# Fitting a helical minibinder to a 2'-5' RNA ligase

The site on this Paenibacillus 2'-5' RNA ligase poses a mixed chemical problem. Aromatic and aliphatic side chains lie among lysines, arginines and loops with exposed backbone, so a binder has to cover greasy surface while compensating the polar groups it takes away from water.

Target sequence: MKYFFGIVPPLSIYEKLMSVRNQYHYSGVEPHITVKLSYGTGTIMPVNWMSECKRIIEGFRSFSVSVGELRYFGDKDVLYIGAHSPELTELHRKLVAVFEPTEEQTKRCFELNLYIPHITVAKKSSLSEEILEEMERTLSPHFRDRQTFDVHEIRLYARDDQDKTFQKYEDIQMTR

Starting binder, 71 residues: QRNFNPDFARRMQQALAIAIENSDDDEEEEEALTGASLMMDRVRAGDPEAGEALYDYLKHKLPDSELLKER

This is the structural model for those sequences.
Amino acid sequence: MKYFFGIVPPLSIYEKLMSVRNQYHYSGVEPHITVKLSYGTGTIMPVNWMSECKRIIEGFRSFSVSVGELRYFGDKDVLYIGAHSPELTELHRKLVAVFEPTEEQTKRCFELNLYIPHITVAKKSSLSEEILEEMERTLSPHFRDRQTFDVHEIRLYARDDQDKTFQKYEDIQMTR
Amino acid sequence: QRNFNPDFARRMQQALAIAIENSDDDEEEEEALTGASLMMDRVRAGDPEAGEALYDYLKHKLPDSELLKER
Repeated sequence: MKYFFGIVPPLSIYEKLMSVRNQYHYSGVEPHITVKLSYGTGTIMPVNWMSECKRIIEGFRSFSVSVGELRYFGDKDVLYIGAHSPELTELHRKLVAVFEPTEEQTKRCFELNLYIPHITVAKKSSLSEEILEEMERTLSPHFRDRQTFDVHEIRLYARDDQDKTFQKYEDIQMTR
Repeated sequence: QRNFNPDFARRMQQALAIAIENSDDDEEEEEALTGASLMMDRVRAGDPEAGEALYDYLKHKLPDSELLKER
């Protein structure tokens, strides 16, 4: 079993992304912002990591996230939307600490000081560069200005070793 | 201390492209590759911490790559 913690964006953003993905037959995990990756490679997982992460999330105050404009990385290999929230960064750090990673592990996973929250829209490995450009043009008017939304829950995703994709395992409500 | 001059930055970008091409459809690997790609942007902007993190990642993925040898 593999796991990760994510934030599902509000319906207005979610539906725009899904509409464009469906138009171009892009499949994958639903739109989300990753908070903590499924597992740091080579990290020995503490026995109670899931219950400890859930307790941290349940005790964490609801917070705002802002999302910016569409961007690419590489040679238009991935189309993404940047996200920003000091509280999200704090929650990320608290969840990382549960796993007691080495400095080398956090660097390889781009965690802590290197964590850059974002929403992946689509990848070229599944689509052509021309299609990614069309998706960008379609979505660009909706992301020209920064948008802000409140986060009241964190979604835990799970995947069996034989399954193809992560699916919702549990929604964890935060303190308000 | 590594010098992320333009030549070394270009070679790191080439190594990153190889890592992307070799990746499996695994969410953990895809998130790491997205993070590495975002670090490449910071390297181009002159951030040495991002350079070290990206180098460490690429060295782990491509330990024998000639692209990552310092000159």

All structures and effects described here come from computation, and none was measured experimentally. Each variant is built on the running best and compared with it, and every swap is in the binder.

## 1. p.Met39Ile/p.Glu49Gln

Met39, in helix 2, lies against the target's Phe110, Leu114 and Ile116, and Glu49, in helix 3, also meets Leu114. Together the swaps are predicted to be tolerated, without benefit. Ile39 reaches only Phe110, while Gln49 keeps Leu114. New polar contacts elsewhere may offset the lost packing. The starting design remains the running best.

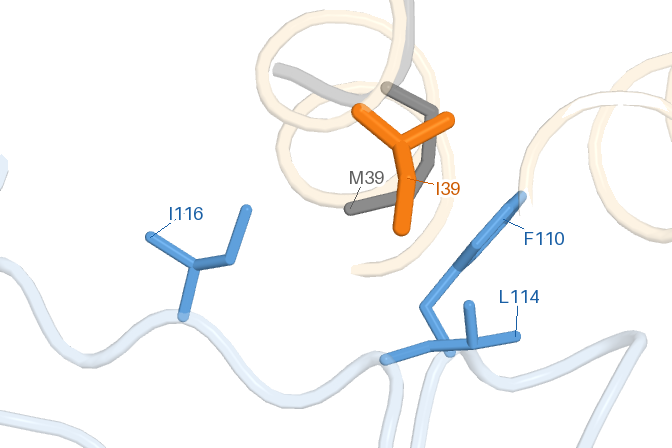
The p.Met39Ile swap, with the old side chain gray, the new one orange, and target Phe110, Leu114 and Ile116 blue. In every panel, a dashed line is a polar contact in that particular model; the description keeps to bonds found in a majority of the models.

## 2. p.Glu31Met

Glu31, in helix 2, hydrogen-bonds to target Thr34 and rests on target Leu37. The modelled interaction is essentially unchanged, and the swap is not kept. Methionine retains Leu37 but loses the hydrogen bond, perhaps an even trade for no longer desolvating a charge.

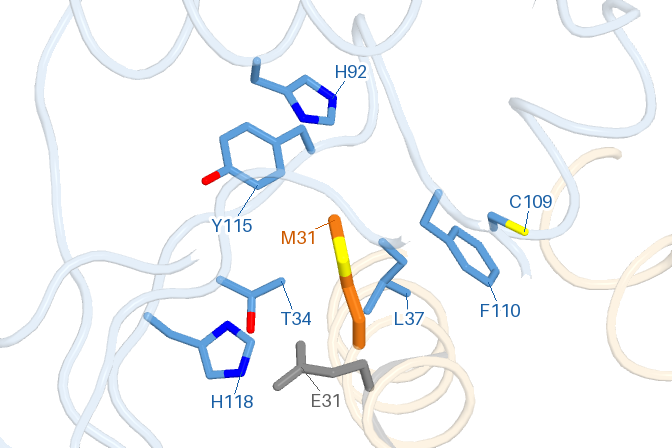
The p.Glu31Met swap among target residues including Thr34, Leu37 and His118.

## 3. p.Gln13Asn/p.Glu31Tyr

Gln13, in helix 1, grazes target Asp75, while Glu31 contacts target Thr34 and Leu37. This variant is predicted to bind about as well as the running best, which stays. Asn13 has no lasting contact, and Tyr31 spreads over target Thr34, Leu37, Tyr115 and His118. Binder Leu38, Met39 and Glu49 each lose packing, so the ring's gains may be paid for elsewhere.

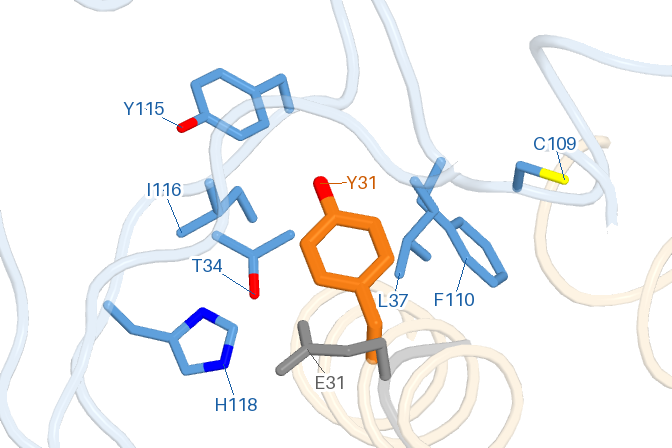
The p.Glu31Tyr swap with target Thr34, Leu37, Tyr115 and His118.

## 4. p.Glu49Ser

Glu49 leans on target Leu114. Shortening it to serine is expected to leave affinity much the same, and glutamate stays. Ser49 makes no persistent contact with the target, which suggests that this bit of packing contributes little.

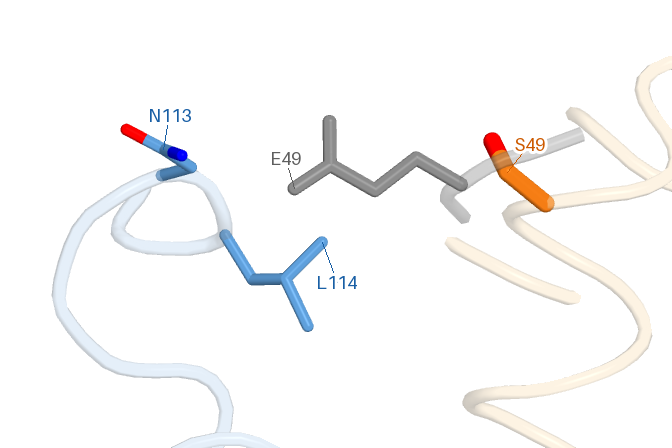
The p.Glu49Ser swap beside target Asn113 and Leu114.

## 5. p.Asp25Ala/p.Glu30Met

Asp25, in the loop before helix 2, has no stable partner on the target, whereas Glu30, in that helix, forms a salt bridge with target Lys123. The pair is predicted to be neutral and is set aside. Ala25 remains unengaged, and Met30 still lies along Lys123. Nonpolar contact with the lysine's long stem may stand in for the charge pair.

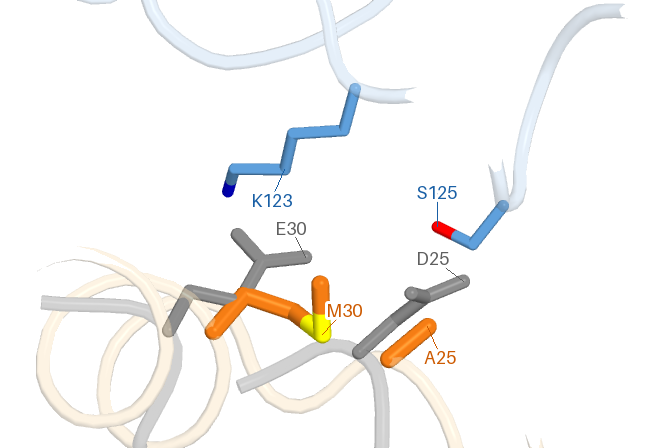
The p.Asp25Ala/p.Glu30Met swaps with target Lys123 and Ser125.

## 6. p.Ala32Tyr

Ala32, in helix 2, only just reaches target Phe110. The swap is predicted to strengthen binding, and this variant becomes the running best. Tyr32 settles against target Leu37 and Cys109 and hydrogen-bonds to the backbone of Ser38, probably filling space that a methyl group leaves empty. Binder Glu27 also gains contacts with target Gly28, Val29 and Lys164, although a salt bridge and some packing are lost elsewhere.

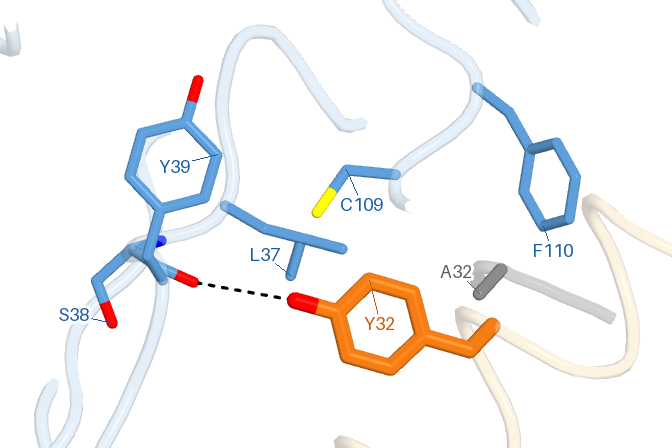
The p.Ala32Tyr swap with target Leu37, Ser38, Cys109 and Phe110.

## 7. p.Asp25Gly

Loop residue Asp25 now brushes target Lys164. With glycine the modelled interaction gets stronger, and the swap is carried forward. Gly25 itself makes no closer contact, but its neighbour Asp24 gains a backbone hydrogen bond to Lys164. Glycine allows backbone angles that other residues, alanine included, find costly, which may let the loop fit the target better.

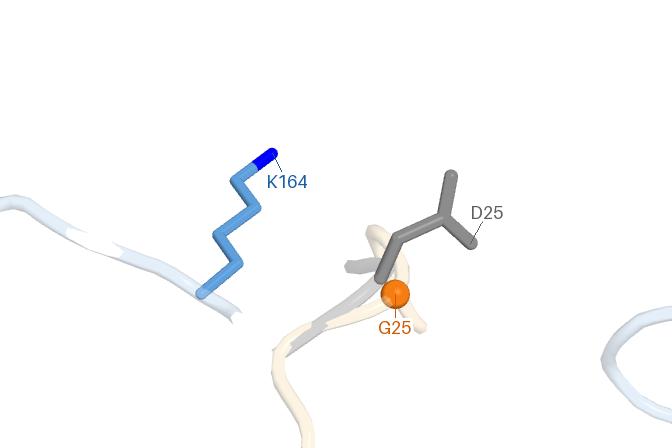
The p.Asp25Gly swap near target Lys164.

## 8. p.Asp26Arg/p.Glu31Gln

Asp26, in the same loop, pairs with target Arg159, and Glu31 rests on target Leu37. Predicted binding hardly moves, so neither swap is kept. Arg26 lies against the like-charged Arg159 and hydrogen-bonds to the backbone of target Asp161, while Gln31 makes only glancing contacts. The new bond may help balance the repulsion, but the two swaps cannot be judged separately.

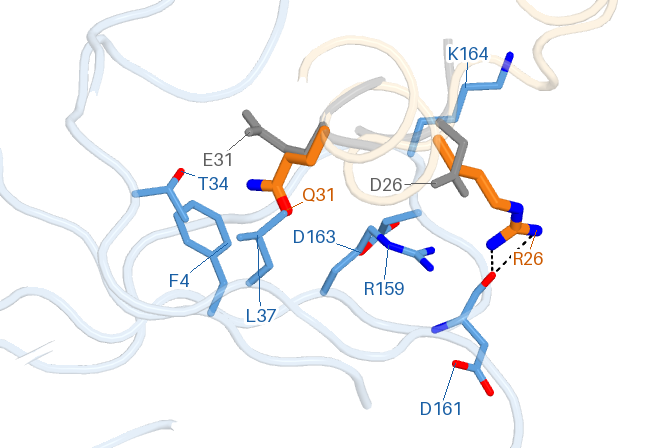
The p.Asp26Arg/p.Glu31Gln swaps with target Thr34, Leu37, Arg159 and Asp161.

## 9. p.Tyr32Gln/p.Glu49Arg

Tyr32 engages target Leu37, Cys109 and the Ser38 backbone, and Glu49 touches target Leu114. This variant is predicted to bind far worse and is dropped. Gln32 merely skims target Arg108, Cys109 and Phe110, while Arg49 shifts to target Asn113. Loss of the ring is the likelier cause, since position 49 has accepted other swaps, though arginine is not tested there alone.

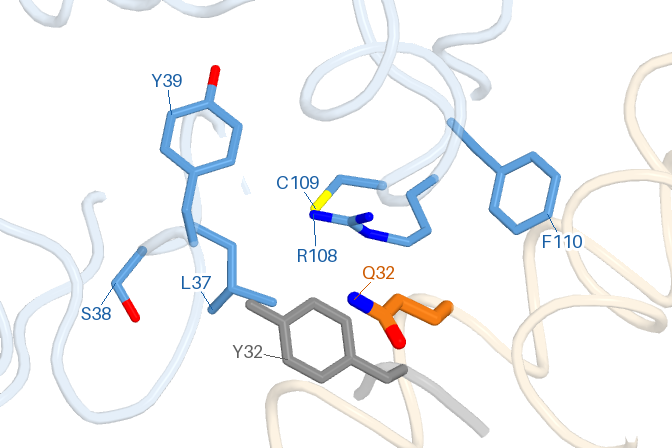
The p.Tyr32Gln swap with target Leu37, Ser38, Arg108, Cys109 and Phe110.

## 10. p.Glu31Met

In the running best, Glu31 touches target Leu37 but no longer hydrogen-bonds to target Thr34. Methionine is now expected to enhance affinity, and it is kept. Its flexible, nonpolar chain reaches target Phe4 and Phe166 as well as Leu37. The same swap made no difference in variant 2, so the intervening swaps have presumably changed how the helix sits, leaving no hydrogen bond to forfeit and bringing the aromatic rings within reach.

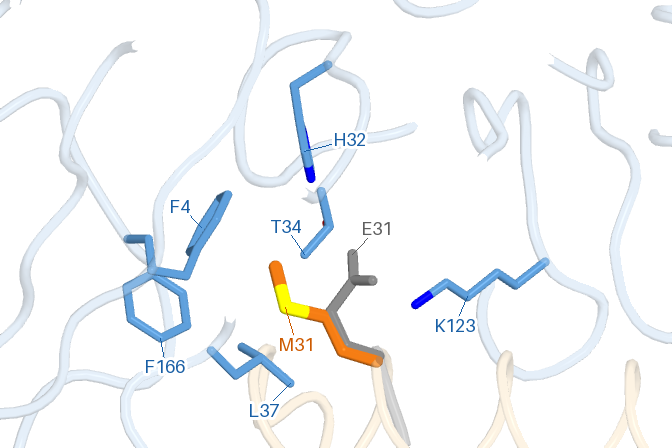
The p.Glu31Met swap with target Phe4, Thr34, Leu37 and Phe166.

## 11. p.Ala53Glu

Ala53, in helix 3, sits against target Lys107 and Phe110. Glutamate is predicted to be severely damaging, so alanine stays. Glu53 touches Lys107 and target Leu114 but loses Phe110, and it forms no salt bridge with the lysine. A larger, charged group probably fits poorly where the helix comes close to hydrophobic surface.

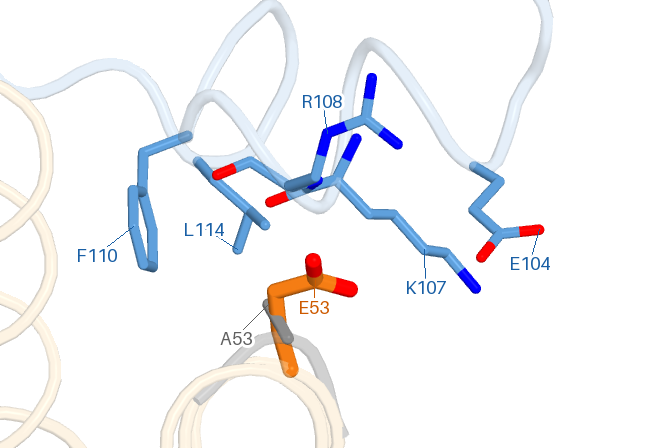
The p.Ala53Glu swap with target Lys107, Phe110 and Leu114.

## 12. p.Tyr32Phe

Tyr32 lies on target Leu37 and Cys109, without its earlier hydrogen bond in the current model. Removing the hydroxyl is predicted to be tolerated but brings no gain, and tyrosine stays. Phe32 keeps both contacts. Taken with the alanine and glutamine results, this points to the ring as the useful part.

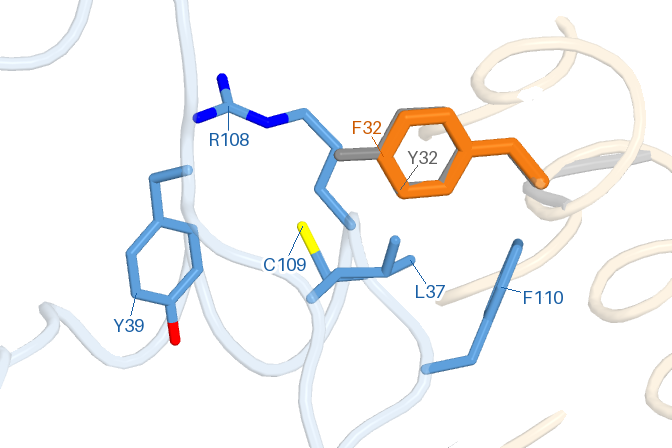
The p.Tyr32Phe swap with target Leu37, Cys109 and Phe110.

## 13. p.Glu27His/p.Glu30Asp

Glu27, at the start of helix 2, nestles among target Gly28, Val29, Lys164, Thr165 and Phe166, hydrogen-bonding to the backbones of Val29 and Phe166. Glu30 bonds to target Lys123 and Ser125. The swaps are predicted to weaken binding and are discarded. His27 keeps a main-chain bond to Lys164 but loses the bonds to Val29 and Phe166. The shorter Asp30 still touches Lys123 but loses the salt bridge and the Ser125 bond. Either swap could be responsible.

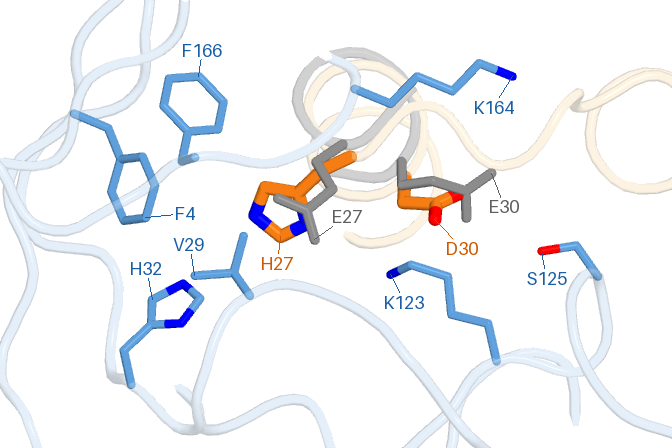
The p.Glu27His/p.Glu30Asp swaps with target Val29, Lys123, Ser125, Lys164 and Phe166.

## 14. p.Glu27Ile

Here Glu27, with its bonds to the target backbone at Val29, Lys164 and Phe166, is swapped alone. The modelled interaction gets much weaker, and glutamate is retained. Ile27 contacts target Arg159, Thr165 and Phe166 but makes none of those bonds, and binder Asp24 loses its bond to Lys164 too. Nonpolar packing apparently cannot replace a carboxylate that accepts hydrogen bonds from backbone amides.

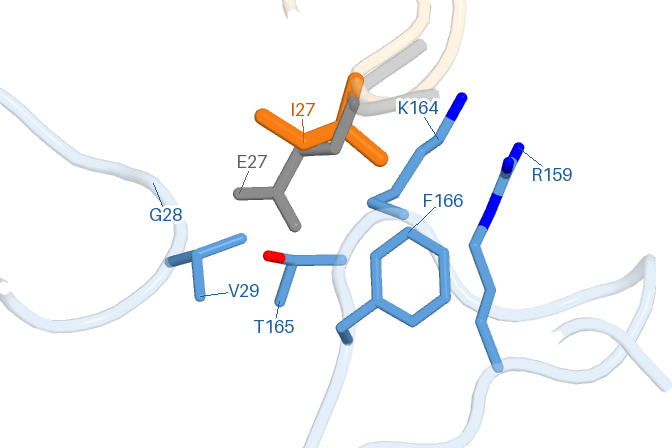
The p.Glu27Ile swap with target Val29, Arg159, Lys164, Thr165 and Phe166.

## 15. p.Asp24Asn/p.Leu38Ala

Asp24 bonds through its backbone to target Lys164, and Leu38, in helix 2, contacts target Phe73 and Ile116. The pair is predicted to be advantageous, and both swaps join the running best. Asn24 keeps the bond, while Ala38 retains only Phe73. Binder Ser37 gains hydrogen bonds to target Gly74 and Asp77. A smaller side chain may let the helix approach that loop, although neither swap is isolated.

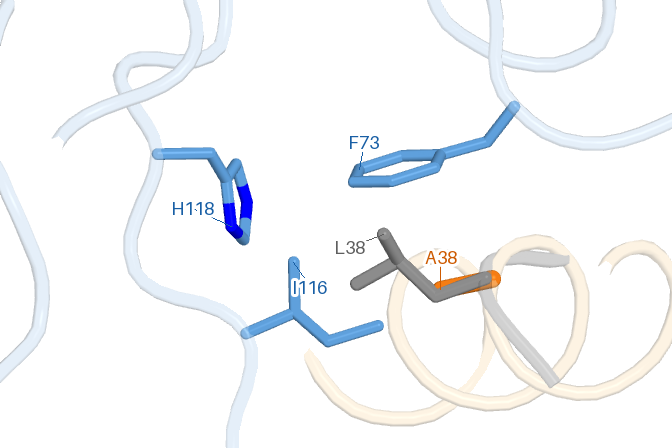
The p.Leu38Ala swap with target Phe73, Ile116 and His118.

## 16. p.Pro48Gln

Pro48, in helix 3, has no sustained contact with the target. Expected affinity is about the same with glutamine, and proline stays. Gln48 finds no partner either, as would fit a position outside the interface.

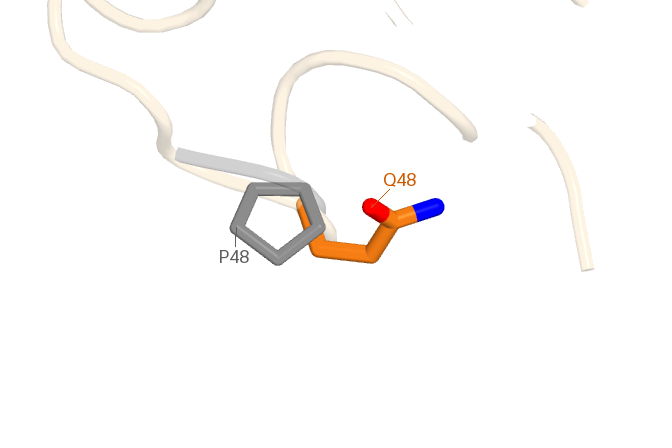
The p.Pro48Gln swap, with no target residue near enough to be drawn.

## 17. p.Ala17Asp/p.His60Arg

Neither Ala17, in helix 1, nor His60, in helix 3, holds a steady target contact in the running best. The variant is predicted to bind better, and both swaps are carried forward. Yet Asp17 lies near target Asp77 and Arg60 rests against target Arg108, both like-charge pairings. Elsewhere, binder Gln13 gains hydrogen bonds to target Asp75 and Asp77, and binder Ile20 meets target Lys124, while some packing on target Phe73 is lost. Helix 1 may be better seated, but the contacts do not clearly explain the gain.

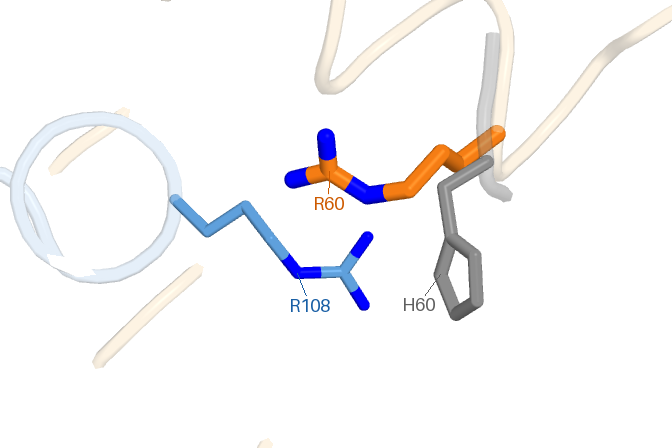
The p.His60Arg swap beside target Arg108.

## 18. p.Glu49Ser

Glu49 still rests on target Leu114. As in variant 4, serine leaves predicted binding about level and is not adopted. Ser49 only grazes the leucine, again suggesting a peripheral position.

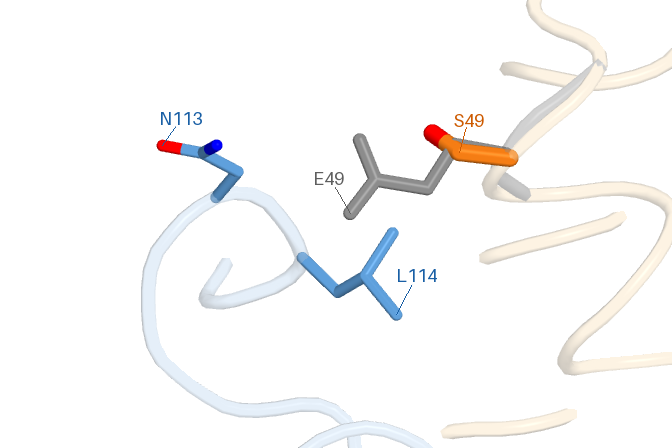
The p.Glu49Ser swap with target Asn113 and Leu114.

## What this target wants from a binder

The overall best is variant 17, which is predicted to bind far better than the start. It carries p.Ala17Asp/p.Asp24Asn/p.Asp25Gly/p.Glu31Met/p.Ala32Tyr/p.Leu38Ala/p.His60Arg.

Final sequence: QRNFNPDFARRMQQALDIAIENSNGDEEEEMYLTGASAMMDRVRAGDPEAGEALYDYLKRKLPDSELLKER

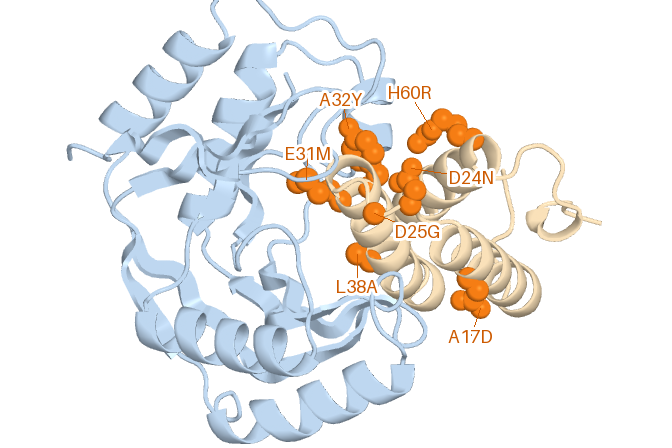
The whole final complex, with the target pale blue, the binder pale orange and the side chains that differ from the start as orange spheres.

The predictions favor an interface carried by helix 2, with a polar anchor close to a hydrophobic one. Binder position 27 suits a glutamate that bonds to the target backbone at Val29 and Phe166. Position 32 calls for an aromatic ring, tyrosine or phenylalanine, near target Leu37 and Cys109. With that ring and a glycine at loop position 25 in place, methionine is favored at 31, where it reaches target Phe4, Leu37 and Phe166. Binder Glu30 pairs with target Lys123, though methionine appears tolerable there.

Around this core, the models favor alanine at 53, against target Phe110. Binder Ala38 with Asn24, and Asp17 with Arg60, are supported only as pairs, while positions 48 and 49 offer no predicted gain among the residues tried. The swaps to avoid are those expected to reduce affinity sharply: a nonpolar replacement such as isoleucine at 27, glutamate at 53 and, most likely, loss of the ring at 32.